# Reading a minibinder's interface with a Rhizobium DUF4262 protein

A phenylalanine on one of the target's helices lies against a loop of the binder, marking one end of a site rich in aromatic side chains. The target is a DUF4262 domain-containing protein from Rhizobium fredii, and the binder has 67 residues.

Target sequence: MYKKVFSKISSDIERCGRSVIGVFGGETGFVYTIGNYLAGLPELLIVAPIHLEQLGSLVNYASDRLLDKGPNEIADGSLIDIGGKYPMKVRQVGVFAKNTFAVQASLYLKTDAYALVQLLLPDTQGRYPGDPDCEDPFRQQPLVLQV

Starting binder: DDHELVEEAVDRILKRPPKNEQLKYALYEIINIIGDFLFDDEDEELDEDDIKFLIKLLKKVIKYLKQ

Here is the predicted structure of the unmutated complex.
Amino acid sequence: MYKKVFSKISSDIERCGRSVIGVFGGETGFVYTIGNYLAGLPELLIVAPIHLEQLGSLVNYASDRLLDKGPNEIADGSLIDIGGKYPMKVRQVGVFAKNTFAVQASLYLKTDAYALVQLLLPDTQGRYPGDPDCEDPFRQQPLVLQV
Amino acid sequence: DDHELVEEAVDRILKRPPKNEQLKYALYEIINIIGDFLFDDEDEELDEDDIKFLIKLLKKVIKYLKQ
């Protein structure tokens, strides 16, 4: 168990099954989970110009949905329904995202073997970044490099 | 040691750093890790060893940004 910094992560995992890291980024920040891997689930990443507390709630709802449905592989382009008007869209990501965004997950878990997926948030019409006419600010979600 | 963890995190990011517009997220993560590991106790001032360590980290990041 690593020192003071990781004690909060461990406490969150023990009590809730996961910890959520929020990273400020001026206009666009991001959140990711640490601990889903221990339950056989992917770690989740959202990168969006939306308040971090809201992003944190969204990754928790998505994680709880995946936990409820059992440990399943999330294919690229799959949809996760968390009770909103439109689902979140899954993008499979890999070593780039682990080394750019989810660095504390890699350090805490002491492995890069965990699965990591990016979740795209829908606009008010169920569109995602890359779709024609996707509305701001939802269009501003970066499409994380998938290598 | 927290310095070792922070340095490992920075080295991991800078080993194959993004060369596109997504570089900024790597920098955000470095800043966040520094904040979590070195500035978590707001009542503590940085000592001489912390300052030297931060300079070392910044030199690594600057070296990357100049290429």

Every structure and outcome here is computed rather than measured. Each candidate is built on the current lead, initially the starting binder, and replaces it only if predicted to bind better. Mutations are always in the binder, and the residues they contact belong to the target.

## Candidate 1

L to M at position 5 changes a first-helix residue touching Y2 and F6. Y to I at position 25 changes a second-helix ring set among T28, F30, V47, F101 and P142.

Predicted binding versus the current lead: far weaker. No reliable pose emerges, but isoleucine may be too short to replace the ring.

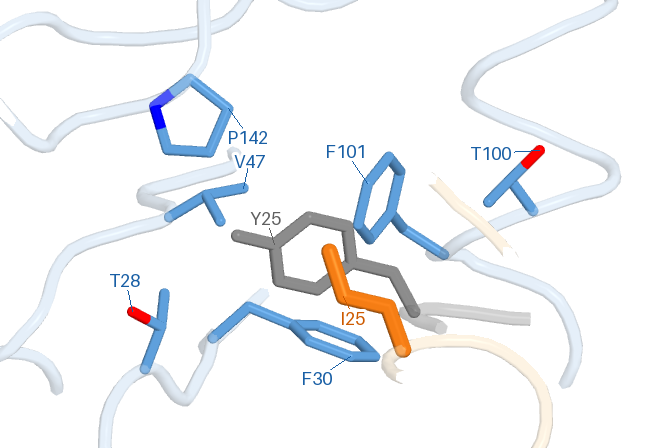
Y to I at position 25 near target F30, V47 and F101, with the old side chain gray, the new one orange and target residues blue. In every panel, a dashed line is a polar contact in that particular model; the text follows the consensus of the predictions, so the two can differ.

## Candidate 2

I to T at position 13 alters a contact with V103. Y to R at position 28 replaces a ring that rests on G25 and hydrogen-bonds to its backbone.

Should the binder carry both, its predicted affinity falls sharply. The complex cannot be modelled confidently. Both mutations add polarity, which may suit these surfaces poorly.

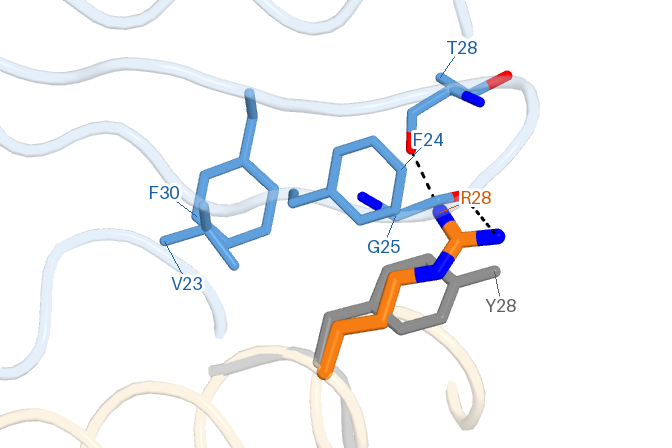
Y to R at position 28, with target V23, F24 and G25.

## Candidate 3

The mutations are E to P at position 8, R to E at 12, P to I at 18 and F to M at 37. The old residues touch, respectively, L107, N99 and D112, F96, and V5 and F6.

Seemingly, computed affinity is far below the current lead's, with no dependable pose. Proline could disrupt the first helix, and glutamate could turn the salt bridge with D112 into repulsion.

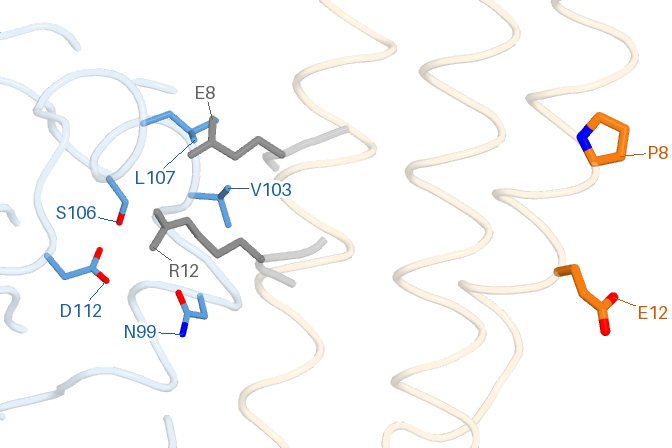
R to E at position 12 and E to P at 8, laid onto the earlier pose, with target L107 and D112.

## Candidate 4

E to A at position 8 and A to L at 9 change residues beside L107. E to I at 29 replaces hydrogen bonds to Y32 and the V103 backbone, and N to Y at 32 changes a V23 contact.

If these go ahead, the current lead is predicted to remain much the better binder. The pose is uncertain, though crowding at positions 9 and 32 is plausible.

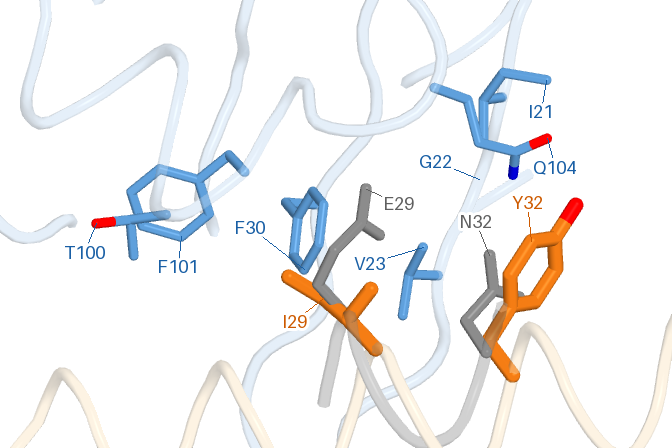
E to I at position 29 and N to Y at 32, with target V23, F30 and F101.

## Candidate 5

D to N at position 2 and R to A at 16 change residues with little target contact. Q to F at 22 replaces a loop residue touching F96 and hydrogen-bonding to the L143 backbone. Y to M at 28 changes the G25 contact.

With these changes, the predicted outcome is an improvement, and all four carry forward. Binder F22 meets F96, F101, V144 and L145, binder M28 spreads over V23, G25 and F30, and binder A16 takes over from binder P18 against F96. Broader hydrophobic burial probably helps, though no mutation is tested alone.

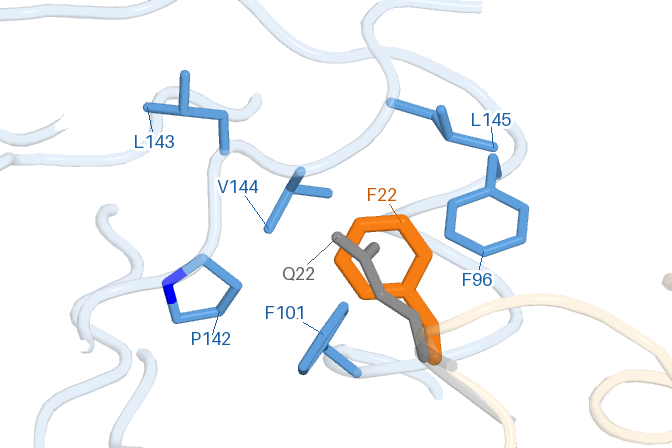
Q to F at position 22, with target F96, F101, V144 and L145.

## Candidate 6

E to N at position 29 shortens a residue touching F30 and V103 and hydrogen-bonding to Y32. D to S at 47 changes a loop residue without steady contact.

In silico, affinity improves over the current lead, so both are kept. Binder N29 still touches F30 and now hydrogen-bonds to the backbone of T100 and F101, while binder D40 gains a salt bridge with K4. A neutral amide may fit here better than a partly buried charge, although position 47 could also contribute.

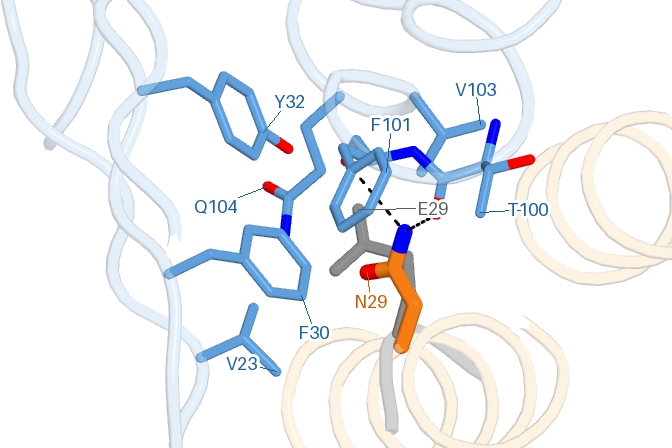
E to N at position 29, with target F30, T100 and F101.

## Candidate 7

D to W at position 1 changes a residue grazing M1 and Y2, and R to V at 12 removes the D112 salt bridge. M to G at 28 and N to L at 32 both change contacts with V23.

Modelled binding versus the current lead: weaker. The pose shifts, and binder G28 only brushes F24. Lost packing and charge pairing likely outweigh the tryptophan's new contact with V5.

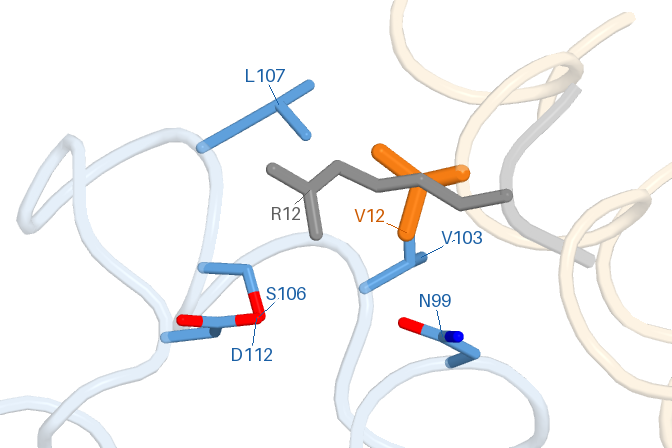
R to V at position 12, with target N99, V103 and D112.

## Candidate 8

Y to F at position 25 removes the hydroxyl from the ring among T28, V47, F101 and P142. N to S at 32 shortens a V23 contact.

Should the binder carry these, predicted affinity holds roughly steady. Both residues keep their partners, suggesting that the ring matters more than its hydroxyl.

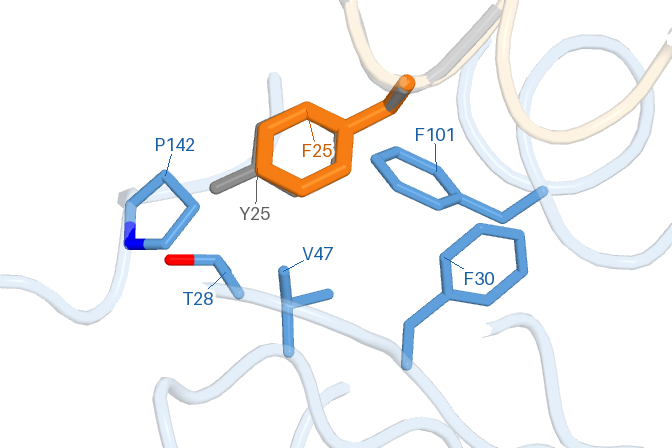
Y to F at position 25, with target T28, V47, F101 and P142.

## Candidate 9

The mutations are N to H at position 2, L to M at 5, K to L at 24 and D to T at 40. The old residues respectively touch Y2, touch F6, graze T28 and pair with K4.

Computed affinity appears about the same as the current lead's. Histidine adds a hydrogen bond to the Y2 backbone, methionine keeps F6, and threonine trades K4 for M1. Tolerance of methionine here points toward position 25 as the problem in candidate 1.

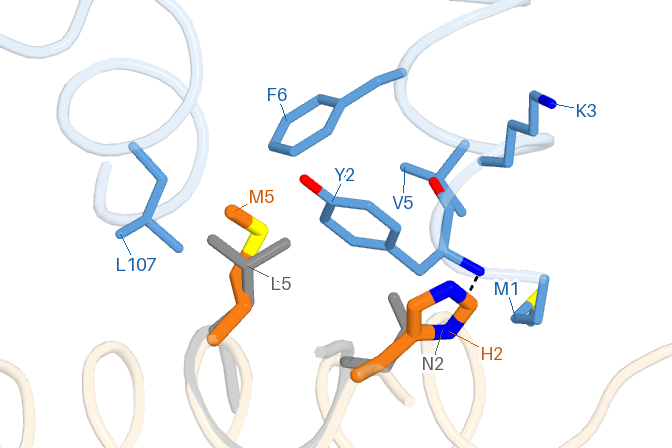
L to M at position 5 and N to H at 2, with target Y2 and F6.

## Candidate 10

L to I at position 5 changes the F6 contact, and M to Q at 28 changes packing across V23, F24, G25 and T28. N to S at 29 shortens the residue bonded to T100 and F101. E to D at 42 lies outside the interface.

If these go ahead, the current lead is roughly matched in predicted binding. Isoleucine adds Y2, while glutamine and serine hydrogen-bond to the backbones of T28 and T100, respectively. These contacts may offset the lost packing.

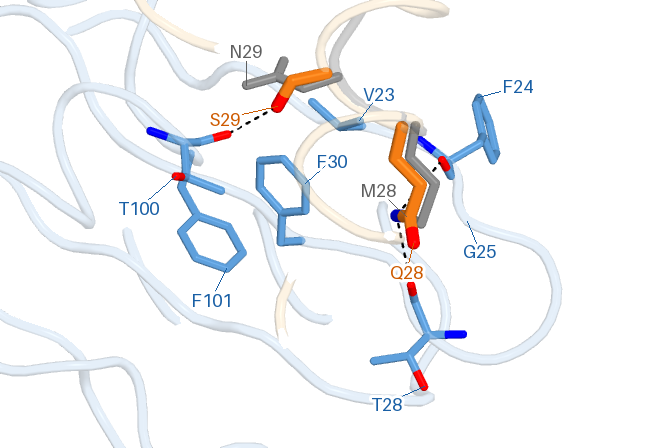
M to Q at position 28 and N to S at 29, with target G25, T28 and T100.

## Candidate 11

N to M at position 29 replaces the amide bonded to T100 and F101. I to H at 33 changes a residue against V103 and Q104.

The predicted outcome of these changes is a steep decline. Methionine touches F30, Y32 and V103 but makes neither backbone bond. Histidine keeps the same neighbours, yet may be too polar for that spot.

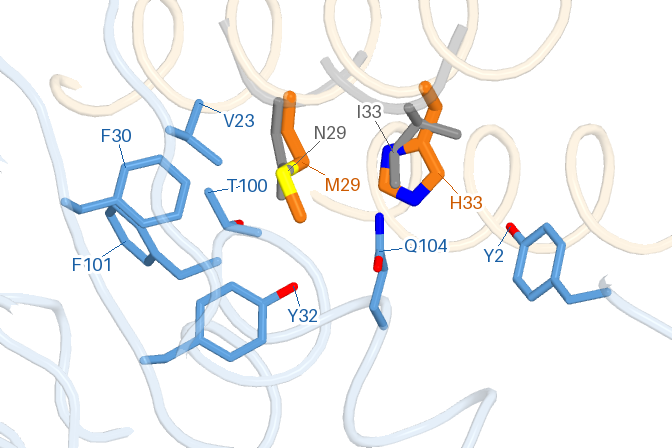
N to M at position 29 and I to H at 33, with target F30, F101 and Q104.

## Candidate 12

E to M at position 8 changes the L107 contact, and Y to F at 25 changes the ring beside F101. K to Y at 15 and A to D at 26 replace residues grazing N99 and T100, respectively.

In silico, affinity drops far below the current lead's. The mutated positions' contacts change little and do not explain this. Since phenylalanine was tolerated earlier, one suspect is aspartate's charge close to T100.

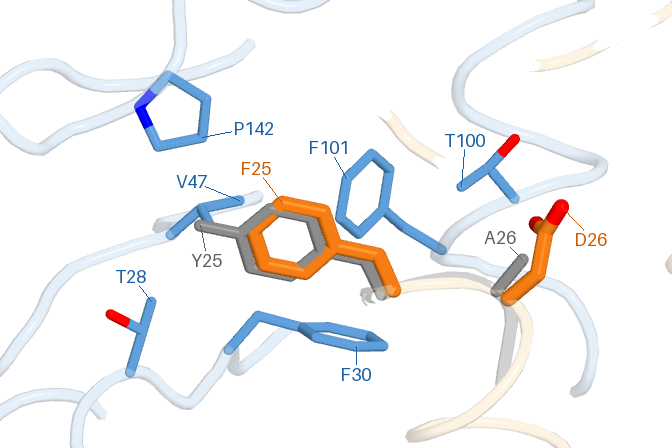
Y to F at position 25 and A to D at 26, with target T100 and F101.

## Candidate 13

A to I at position 9 enlarges a first-helix residue against V103. E to V at 42 changes a loop residue without steady contact.

Predicted binding versus the current lead: weaker. Isoleucine adds Y2 and L107, but binder F37 loses Q104. As suspected in candidate 4, bulk here may wedge the surfaces apart.

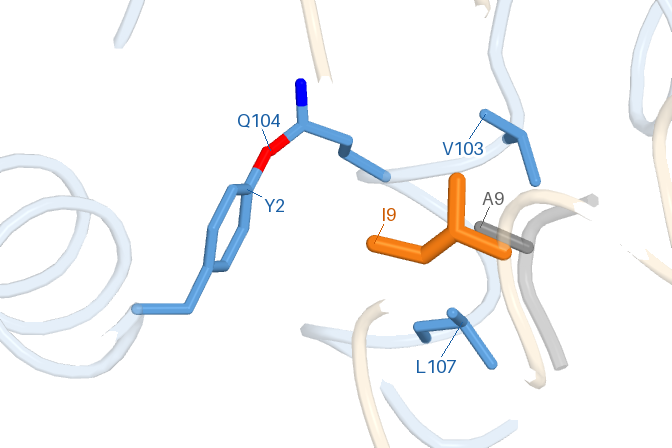
A to I at position 9, with target Y2, V103 and L107.

## Candidate 14

R to K at position 12 changes the D112 partner. F to E at 22 and Y to I at 25 replace the rings against F101 and P142. F to Y at 37 changes the ring on V5, F6 and Q104.

Should the binder carry all four, its expected affinity falls a long way. Lysine keeps the salt bridge and tyrosine adds a hydrogen bond to Q104. However, glutamate retains only F96 and isoleucine reaches only F30 and F101, so lost aromatic packing is the likely cause.

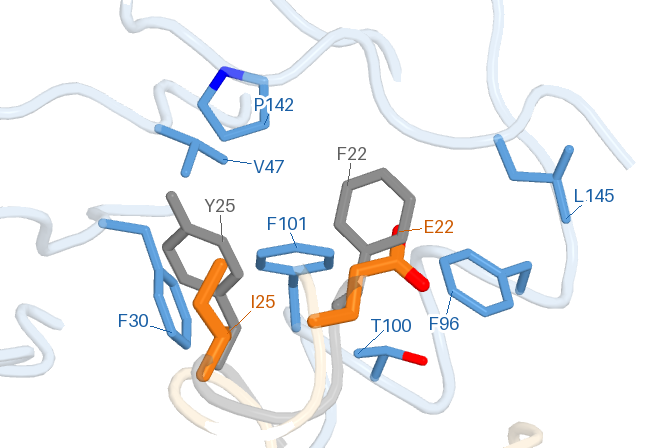
F to E at position 22 and Y to I at 25, with target F96, F101 and P142.

## Candidate 15

N to M at position 29 again replaces the backbone-bonding amide. F to L at 37 shrinks the residue on V5, F6 and Q104.

Seemingly, predicted affinity is lower than the current lead's. Methionine touches V23, F30, V103 and Q104 without hydrogen bonding, while leucine merely brushes Y2. Either the missing bonds or the missing ring could be responsible.

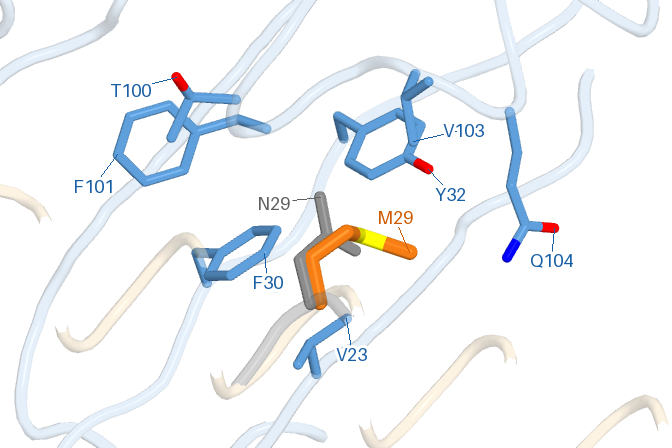
N to M at position 29, with target F30, T100 and F101.

## Candidate 16

L to V at position 5 shortens the F6 contact. K to S at 15 changes a residue grazing N99.

If these go ahead, predicted binding about matches the current lead. Valine touches V5 and F6, and serine hydrogen-bonds to N99. The K4 salt bridge disappears again, suggesting it is dispensable.

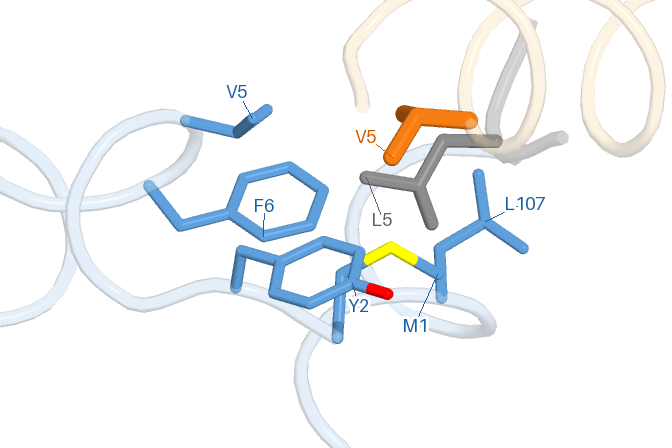
L to V at position 5, with target V5 and F6.

## What this target wants

The best design is candidate 6, which includes candidate 5's mutations. It has a confidently modelled interface and is predicted to bind far better than the start.

Final binder: DNHELVEEAVDRILKAPPKNEFLKYALMNIINIIGDFLFDDEDEELSEDDIKFLIKLLKKVIKYLKQ

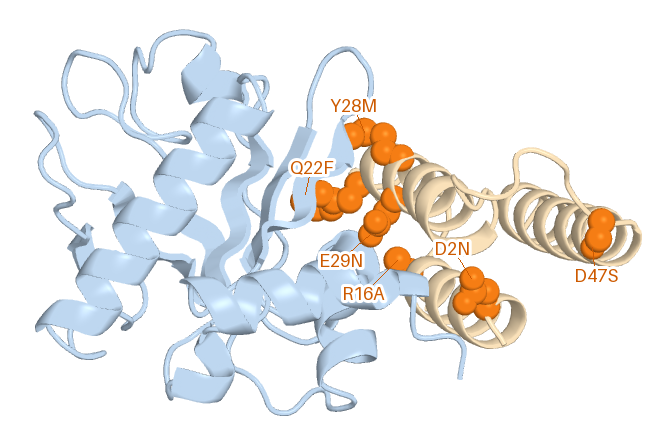
The final complex, with the target pale blue, the binder pale orange and side chains that differ from the start as orange spheres.

Mutations came in groups, so individual preferences are inferences. The predictions favor rings at binder positions 22 and 25, filling the hydrophobic patch around target F96, F101 and P142, and at 37 against V5 and F6. Position 29 suits a small, neutral polar residue that can bond to the T100 backbone. They also favor alanine at 9, a positive charge at 12 facing D112, isoleucine at 13 and 33, and methionine or glutamine at 28.

Position 5 accepts several nonpolar side chains, and 32 tolerates serine. The predictions argue against bulk at 9, a hydrophobic residue at 29, proline within the first helix, acidic residues at 12, 22 or 26, and giving up the aromatic rings.